Side-chain changes in a nanobody directed at a DUF5319 protein from Umezawaea

This site on the DUF5319 domain-containing protein from Umezawaea mixes carboxylates, which are costly to remove from water, with nonpolar side chains that favor burial. A binder must accommodate both within a small area. All structures and outcomes here are computed rather than measured, and real binding may differ.

Target sequence: MAEPEEDHEHPELGDEERAELVGDLSDLAVYQALLEPGGVRGIVVDCGECEEPHFHDWALLRASLEQLLHDGRMRPHEPAYDPDPSSYVTWEYCRGYADGVTASEEAR

Starting nanobody: QVQLVETGGGLVQPGGSLRLSCTASGYNVFVSSNNWVRQAPGKGLEWLSGISGYFGSKYYVDSVKGRFTISRDNAKNTLYLQMNSLQPDDTAVYFCARSGPGRPGGDFDYWGQGTQVTVSS

Co-folded model of the target and the binder:
């Protein structure tokens, strides 16, 4: 990572930041477990550089977060191959869905 | 030690465009939510746009939707606001501000110094 670090001006991950990302990994696992059986393949986000929505499959996104925690380096996410936009939801949708499941007590 | 520094403001003609930058230090922009807020002369603060932490979901107030675009370069720890179709009532000091994890738009704990944008013929 020597050459990328010369152009990168972000600090190393602190303890509080690591704890937040560990929480994100835990949440991601819950969201996948709740939503993937119903056909949701992952998370949709807007790309900061291209202004188009980007679709990220569950497993690849998890791997990216794990790699970030392992080496402290933010790397480009690998986008989904040929995504059907209807198979992806926002992070906020996942949070609302999970909260709703908890509140309603139903076994999905 | 958390610092936010805005640049890119200036004088522009109506209908023009500007791109504002906000460089963060002391924290990572991809772990917390970050925001653009403006203050027009003699008025209160107006939240304009925000981008969430790792997942990067983008939010806009209705009045700028379609004209302003928030973005982020994680490697450079920098936030951007692309402003198009600027009008005189967009004249303001523009701030970037950090908020806690989750949805942006409130509970700002750190602020930049602001950059002046003036839209005038």

Numbering is sequential along each chain and follows no antibody scheme. Initially, binder Asn28 hydrogen-bonds to target Glu17, while binder Phe30, Tyr54 and Phe55 cover a patch including target Leu61, Leu68, Met74 and Trp91. Each variant derives from the best design so far, the parent, and its changes are kept only if it improves on that parent.

The Y27G/N28R/F30I variant is set against the starting design, and its predicted binding is inferior. In the parent, binder Asn28 hydrogen-bonds to target His10, Pro11 and Glu17, and binder Phe30 rests against target Leu13, Leu68 and Met74. The variant cannot be placed reliably, so its contacts offer no explanation.

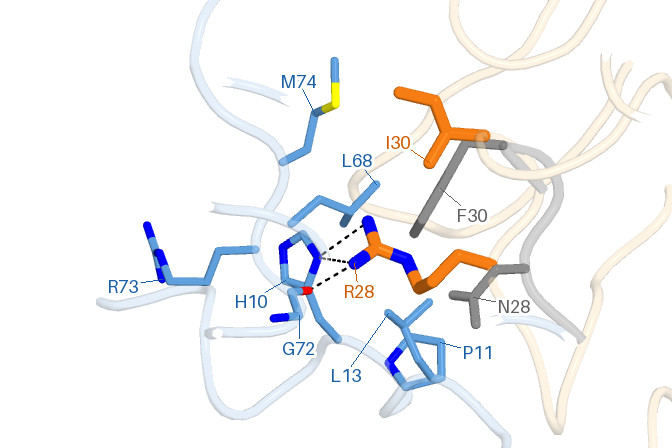
N28R and F30I near target Pro11, Leu13, Leu68 and Met74, with old side chains gray, new ones orange and target residues blue. Each close-up shows one of several predicted models, with close polar atoms joined by dashes; the text counts only contacts that most of the models share.

As a result of S32I, G56K and G102R, predicted affinity is gained. None of the replaced residues makes substantial contact. Now binder Ile32 lies against target Glu17, binder Lys56 grazes target Glu49, and binder Arg102 forms a salt bridge with target Asp27. Binder Arg98 also gains a bridge to target Glu16. Charge pairing along this acidic helix probably helps, and the variant becomes the parent.

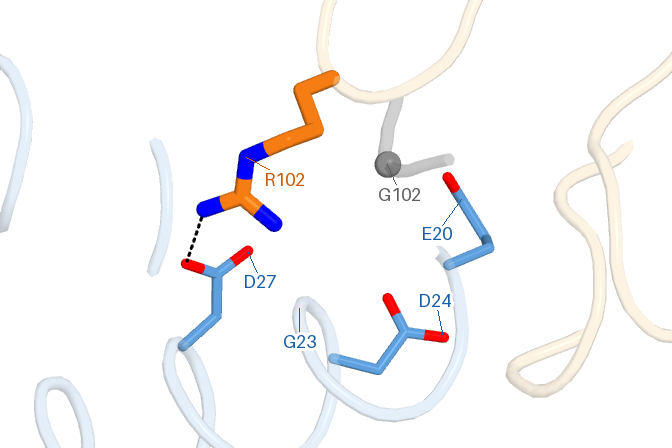
G102R beside target Glu20, Asp24 and Asp27, with the old binder superimposed on the new pose.

The changes N28R, V31I and S52G boost modelled affinity. Binder Arg28 turns asparagine's side-chain hydrogen bond with target Glu17 into a salt bridge and bonds to the backbone of target Glu12 as well as Pro11. Binder Ile31 covers the same residues as valine, and position 52 still makes no steady contact. Binder Arg102 gains a bridge to target Glu20. The added ion pairs are a plausible cause, and all three changes carry forward.

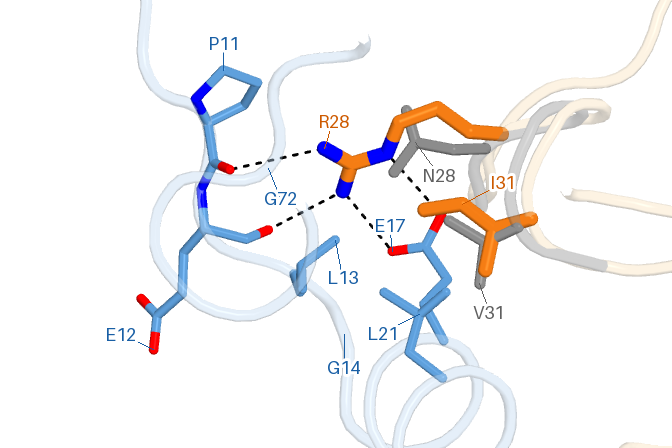
N28R and V31I near target Pro11, Glu12, Glu17 and Leu21.

Compared with the parent, the Y54I/F55A variant has superior predicted binding. Both rings spread over the target's nonpolar patch, whereas binder Ile54 meets only target Met74 and binder Ala55 only target Leu61 and Trp91. However, neighboring binder Lys56 now bridges target Glu20 and Asp24. The smaller side chains may let the loop settle where lysine reaches these acids. This variant is the new parent.

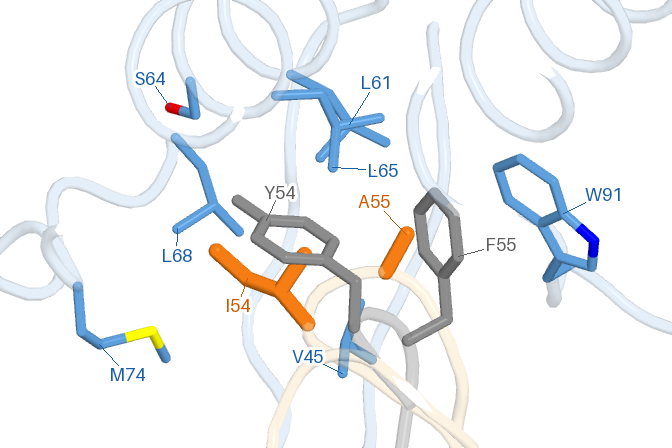
Y54I and F55A among target Leu61, Leu65, Leu68, Met74 and Trp91.

With A55E and R102Q, much predicted affinity is lost. Binder Glu55 leaves target Leu61 and Trp91 to hydrogen-bond with target His54, and the pose shifts. Neutral binder Gln102 retains none of arginine's bridges to target Glu20, Asp24 and Asp27. Either loss could be responsible.

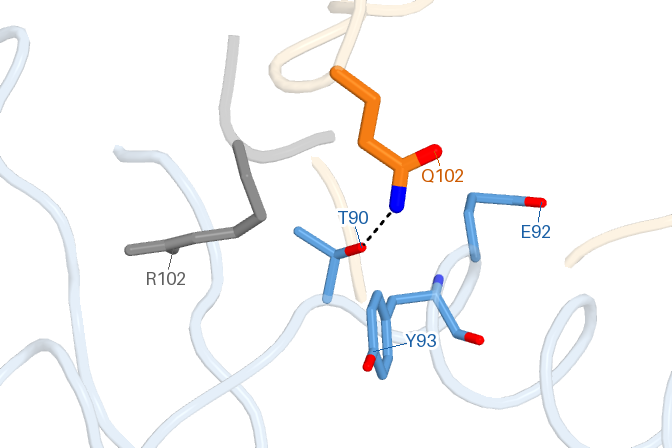
R102Q with target Thr90, Glu92 and Tyr93, the old binder superimposed on the new pose.

The combination A55D/K58Y/R98K compromises expected affinity. Binder Asp55 trades contact with target Leu61 for a bridge to target Arg95, binder Tyr58 adds a bond to the backbone of target Gly48, and binder Lys98 still pairs with target Glu16. These gains may be outweighed elsewhere, as binder Arg72 loses its backbone bond to target Gly48 and binder Tyr59 leaves target Glu92.

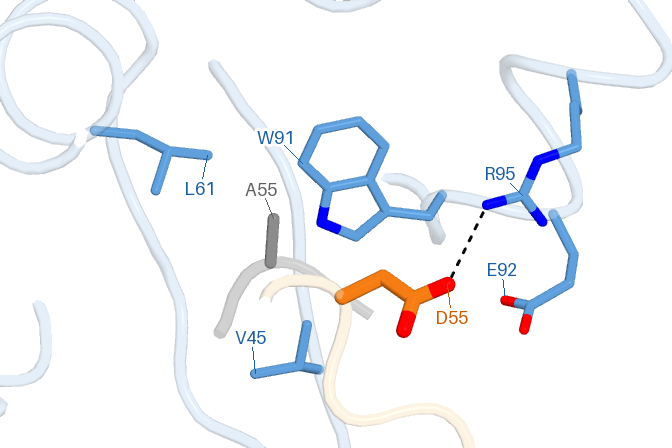
A55D near target Leu61, Trp91 and Arg95.

The S57Y/K58R/R102F variant is predicted to bind less well than the parent. Binder Tyr57 exchanges serine's bond to the backbone of target Asp46 for broader packing, and binder Arg58 pairs with that aspartate. Binder Phe102, however, abandons the acidic helix for a backbone bond to target Arg95. The new contacts apparently cannot replace arginine's salt bridges.

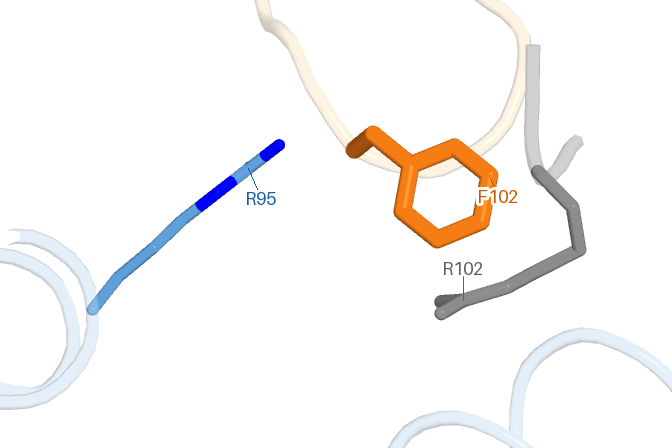
R102F beside target Arg95, with the old binder superimposed on the new pose.

Following Y27D, I32L and R98F, computed affinity falls sharply, and no dependable pose emerges. In the parent, binder Tyr27 and Ile32 lie against target Glu17, and binder Arg98 pairs with target Glu16. Adding an acid while removing a base plausibly creates repulsion here.

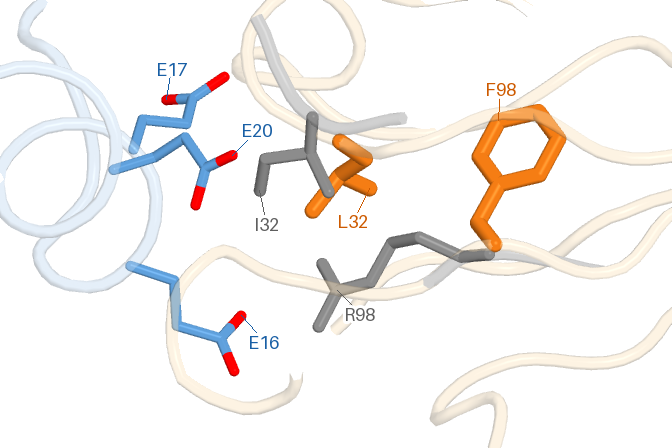
I32L and R98F near target Glu16, Glu17 and Glu20, overlaid on the parent's pose.

The R28H/R98P pair severely compromises predicted affinity. It removes the binder arginines that bridge target Glu17 and Glu16. Histidine is shorter and mostly neutral, and proline may distort the base of CDR3, although the pose is too uncertain to confirm either explanation.

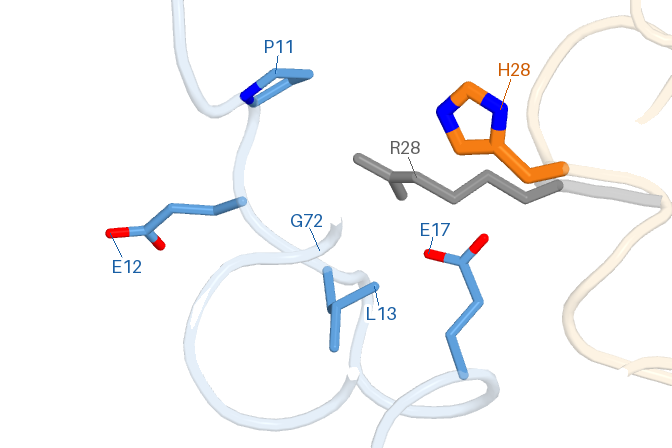
R28H near target Pro11, Leu13 and Glu17, overlaid on the parent's pose.

Set against the parent, Y27F/I31E/Y59L shows far inferior modelled binding and no reliable placement. In the parent, binder Ile31 nestles among target Glu17, Glu20, Leu21 and Leu68, where a carboxylate would probably be both buried and repelled. Replacing the tyrosines that touch target Glu17 and Glu92 may also contribute.

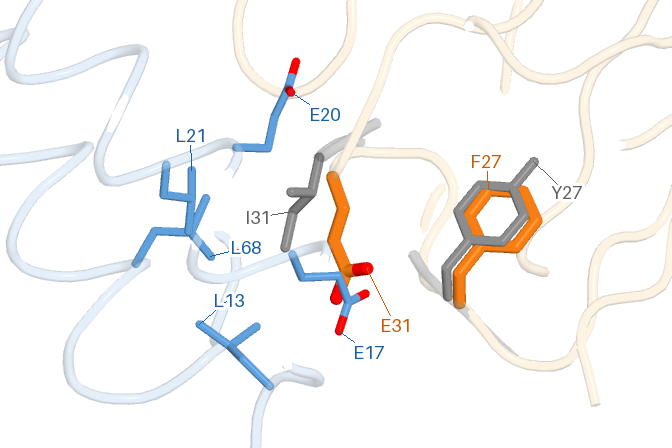
I31E and Y27F near target Glu17, Glu20, Leu21 and Leu68, overlaid on the parent's pose.

As a result of S57V, R98K and R102Y, expected affinity drops greatly. Binder Val57 touches target Thr90 but loses serine's bond to target Asp46, and binder Tyr102 finds no lasting partner. Since binder Lys98 preserves the bridge to target Glu16, the missing ion pairs of binder Arg102 seem a likelier cause.

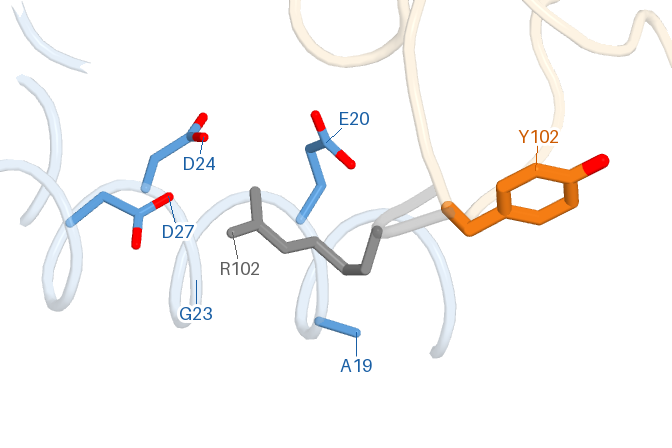
R102Y beside target Glu20, Asp24 and Asp27.

The changes R28N and K56G greatly weaken predicted affinity. Binder Asn28 still hydrogen-bonds to target Glu17 but offers no charge, while binder Gly56 gives up lysine's bridges to target Glu20 and Asp24 and its contact with target Trp91. Binder Ile54, Ala55 and Lys58 also lose contacts, suggesting that CDR2 is less well seated.

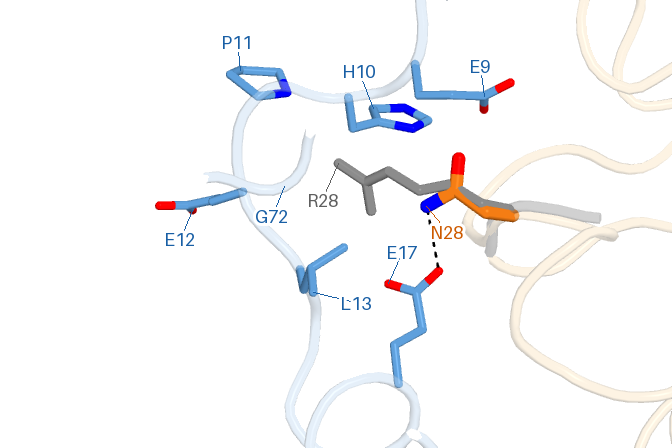
R28N near target Pro11, Leu13 and Glu17.

The Y27S/A55G/R98K variant is computed to bind far less well than the parent. It removes the binder ring lying on target Glu17 and the methyl group meeting target Leu61 and Trp91, and shortens the partner of target Glu16. Lost packing and a looser loop may matter, but no trustworthy pose supports this.

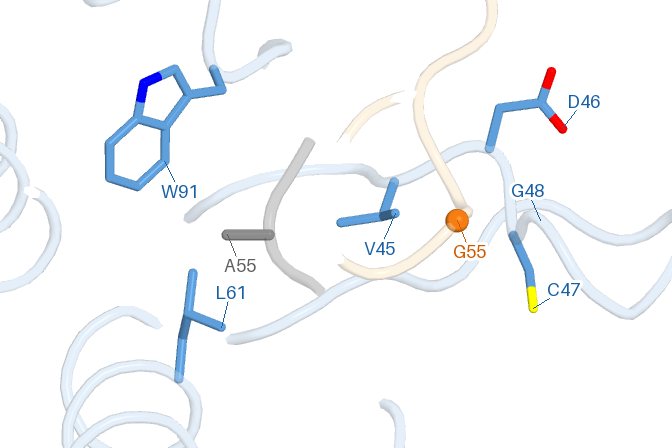
A55G near target Val45, Leu61 and Trp91, overlaid on the parent's pose.

With R28G, F30Y and D109G, modelled affinity suffers a large loss, and the binder's position is unresolved. Glycine cannot bridge to target Glu17, and tyrosine adds a hydroxyl to a ring that lies on target Leu68 and Met74 in the parent. Any relief from removing binder Asp109 near target Glu16 appears insufficient.

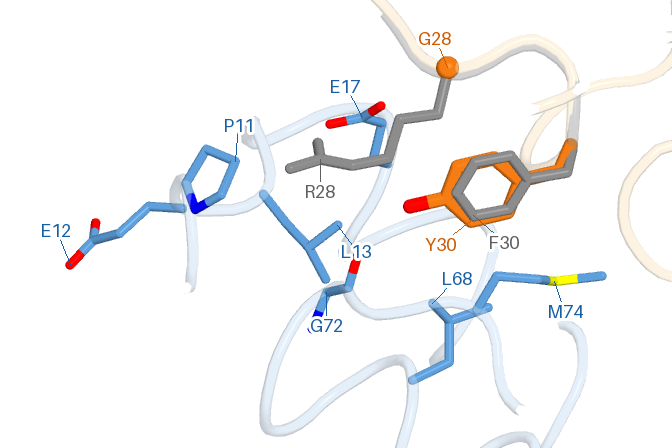
R28G and F30Y near target Glu17, Leu68 and Met74, overlaid on the parent's pose.

The A55L/R98H pair strongly reduces expected affinity. Binder Leu55 extends alanine's contacts to target Asp24 and Leu65, but binder His98 only brushes target Glu16, and binder Arg102 loses its bridge to target Glu20. Extra packing seems a poor exchange for these ion pairs.

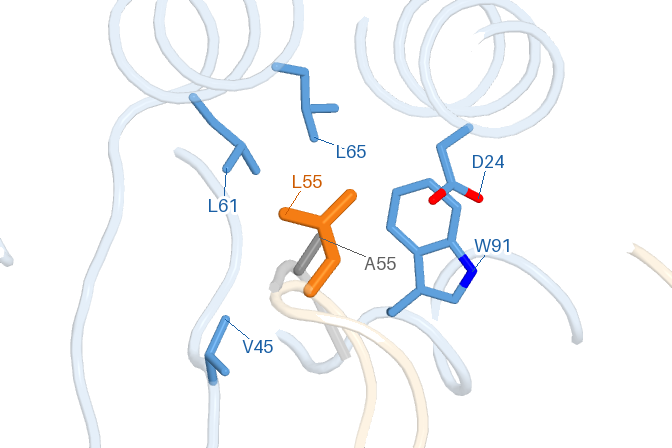
A55L among target Asp24, Leu61, Leu65 and Trp91.

Relative to the parent, Y27R/A55L/P101L has far inferior predicted binding. The original binder residues touch target Glu17, Leu61 and Glu16, respectively. Without a credible pose the cause stays open, but adding positive charge evidently does not guarantee improvement.

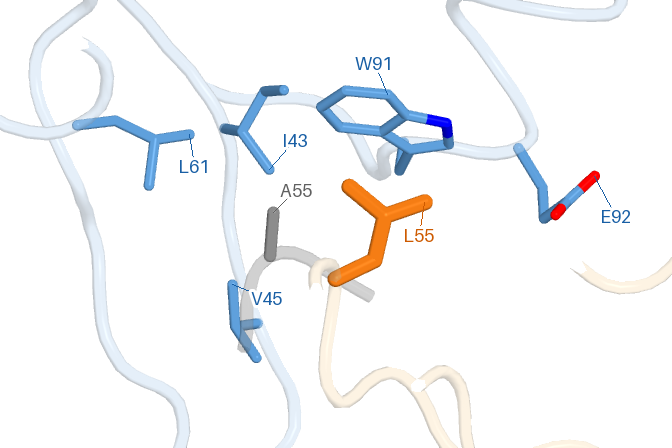
A55L near target Ile43, Leu61 and Trp91, overlaid on the parent's pose.

Following Y27N and K58Y, much computed affinity is lost. The binder gives up the ring against target Glu17 and the lysine alongside target Asp46. Both may support the interface, though the variant's placement is too doubtful to tell.

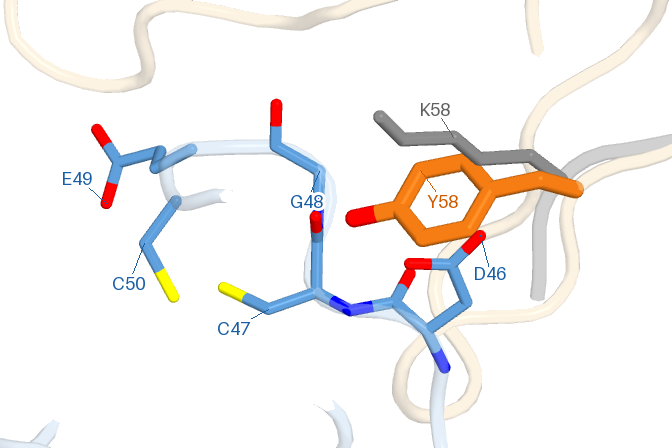
K58Y near target Asp46, Gly48 and Glu49, overlaid on the parent's pose.

The best design overall carries N28R, V31I, S32I, S52G, Y54I, F55A, G56K and G102R. It is predicted to bind far better than the start, with a confidently modelled interface.

Final nanobody: QVQLVETGGGLVQPGGSLRLSCTASGYRVFIISNNWVRQAPGKGLEWLSGIGGIAKSKYYVDSVKGRFTISRDNAKNTLYLQMNSLQPDDTAVYFCARSGPRRPGGDFDYWGQGTQVTVSS

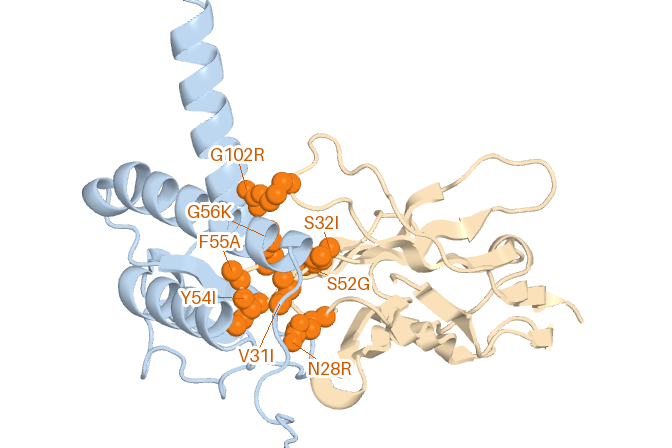
The final complex, with the target pale blue, the binder pale orange and side chains that differ from the start as orange spheres.

The predictions favor long, positively charged side chains along the target's acidic helix: binder Arg98 at target Glu16, Arg28 at target Glu17, Lys56 at target Glu20 and Asp24, and Arg102 at target Glu20, Asp24 and Asp27. Around these they favor packing by binder Tyr27, Phe30, Ile31 and Ile32, the compact nonpolar pair Ile54 and Ala55, and hydrogen bonds from Ser57 and Arg72 to the target backbone. They disfavor designs that neutralize those positive charges, put acids at binder positions 27, 31 or 55, or gain packing at the expense of salt bridges. Because every variant combines changes, each preference for an individual position remains an inference.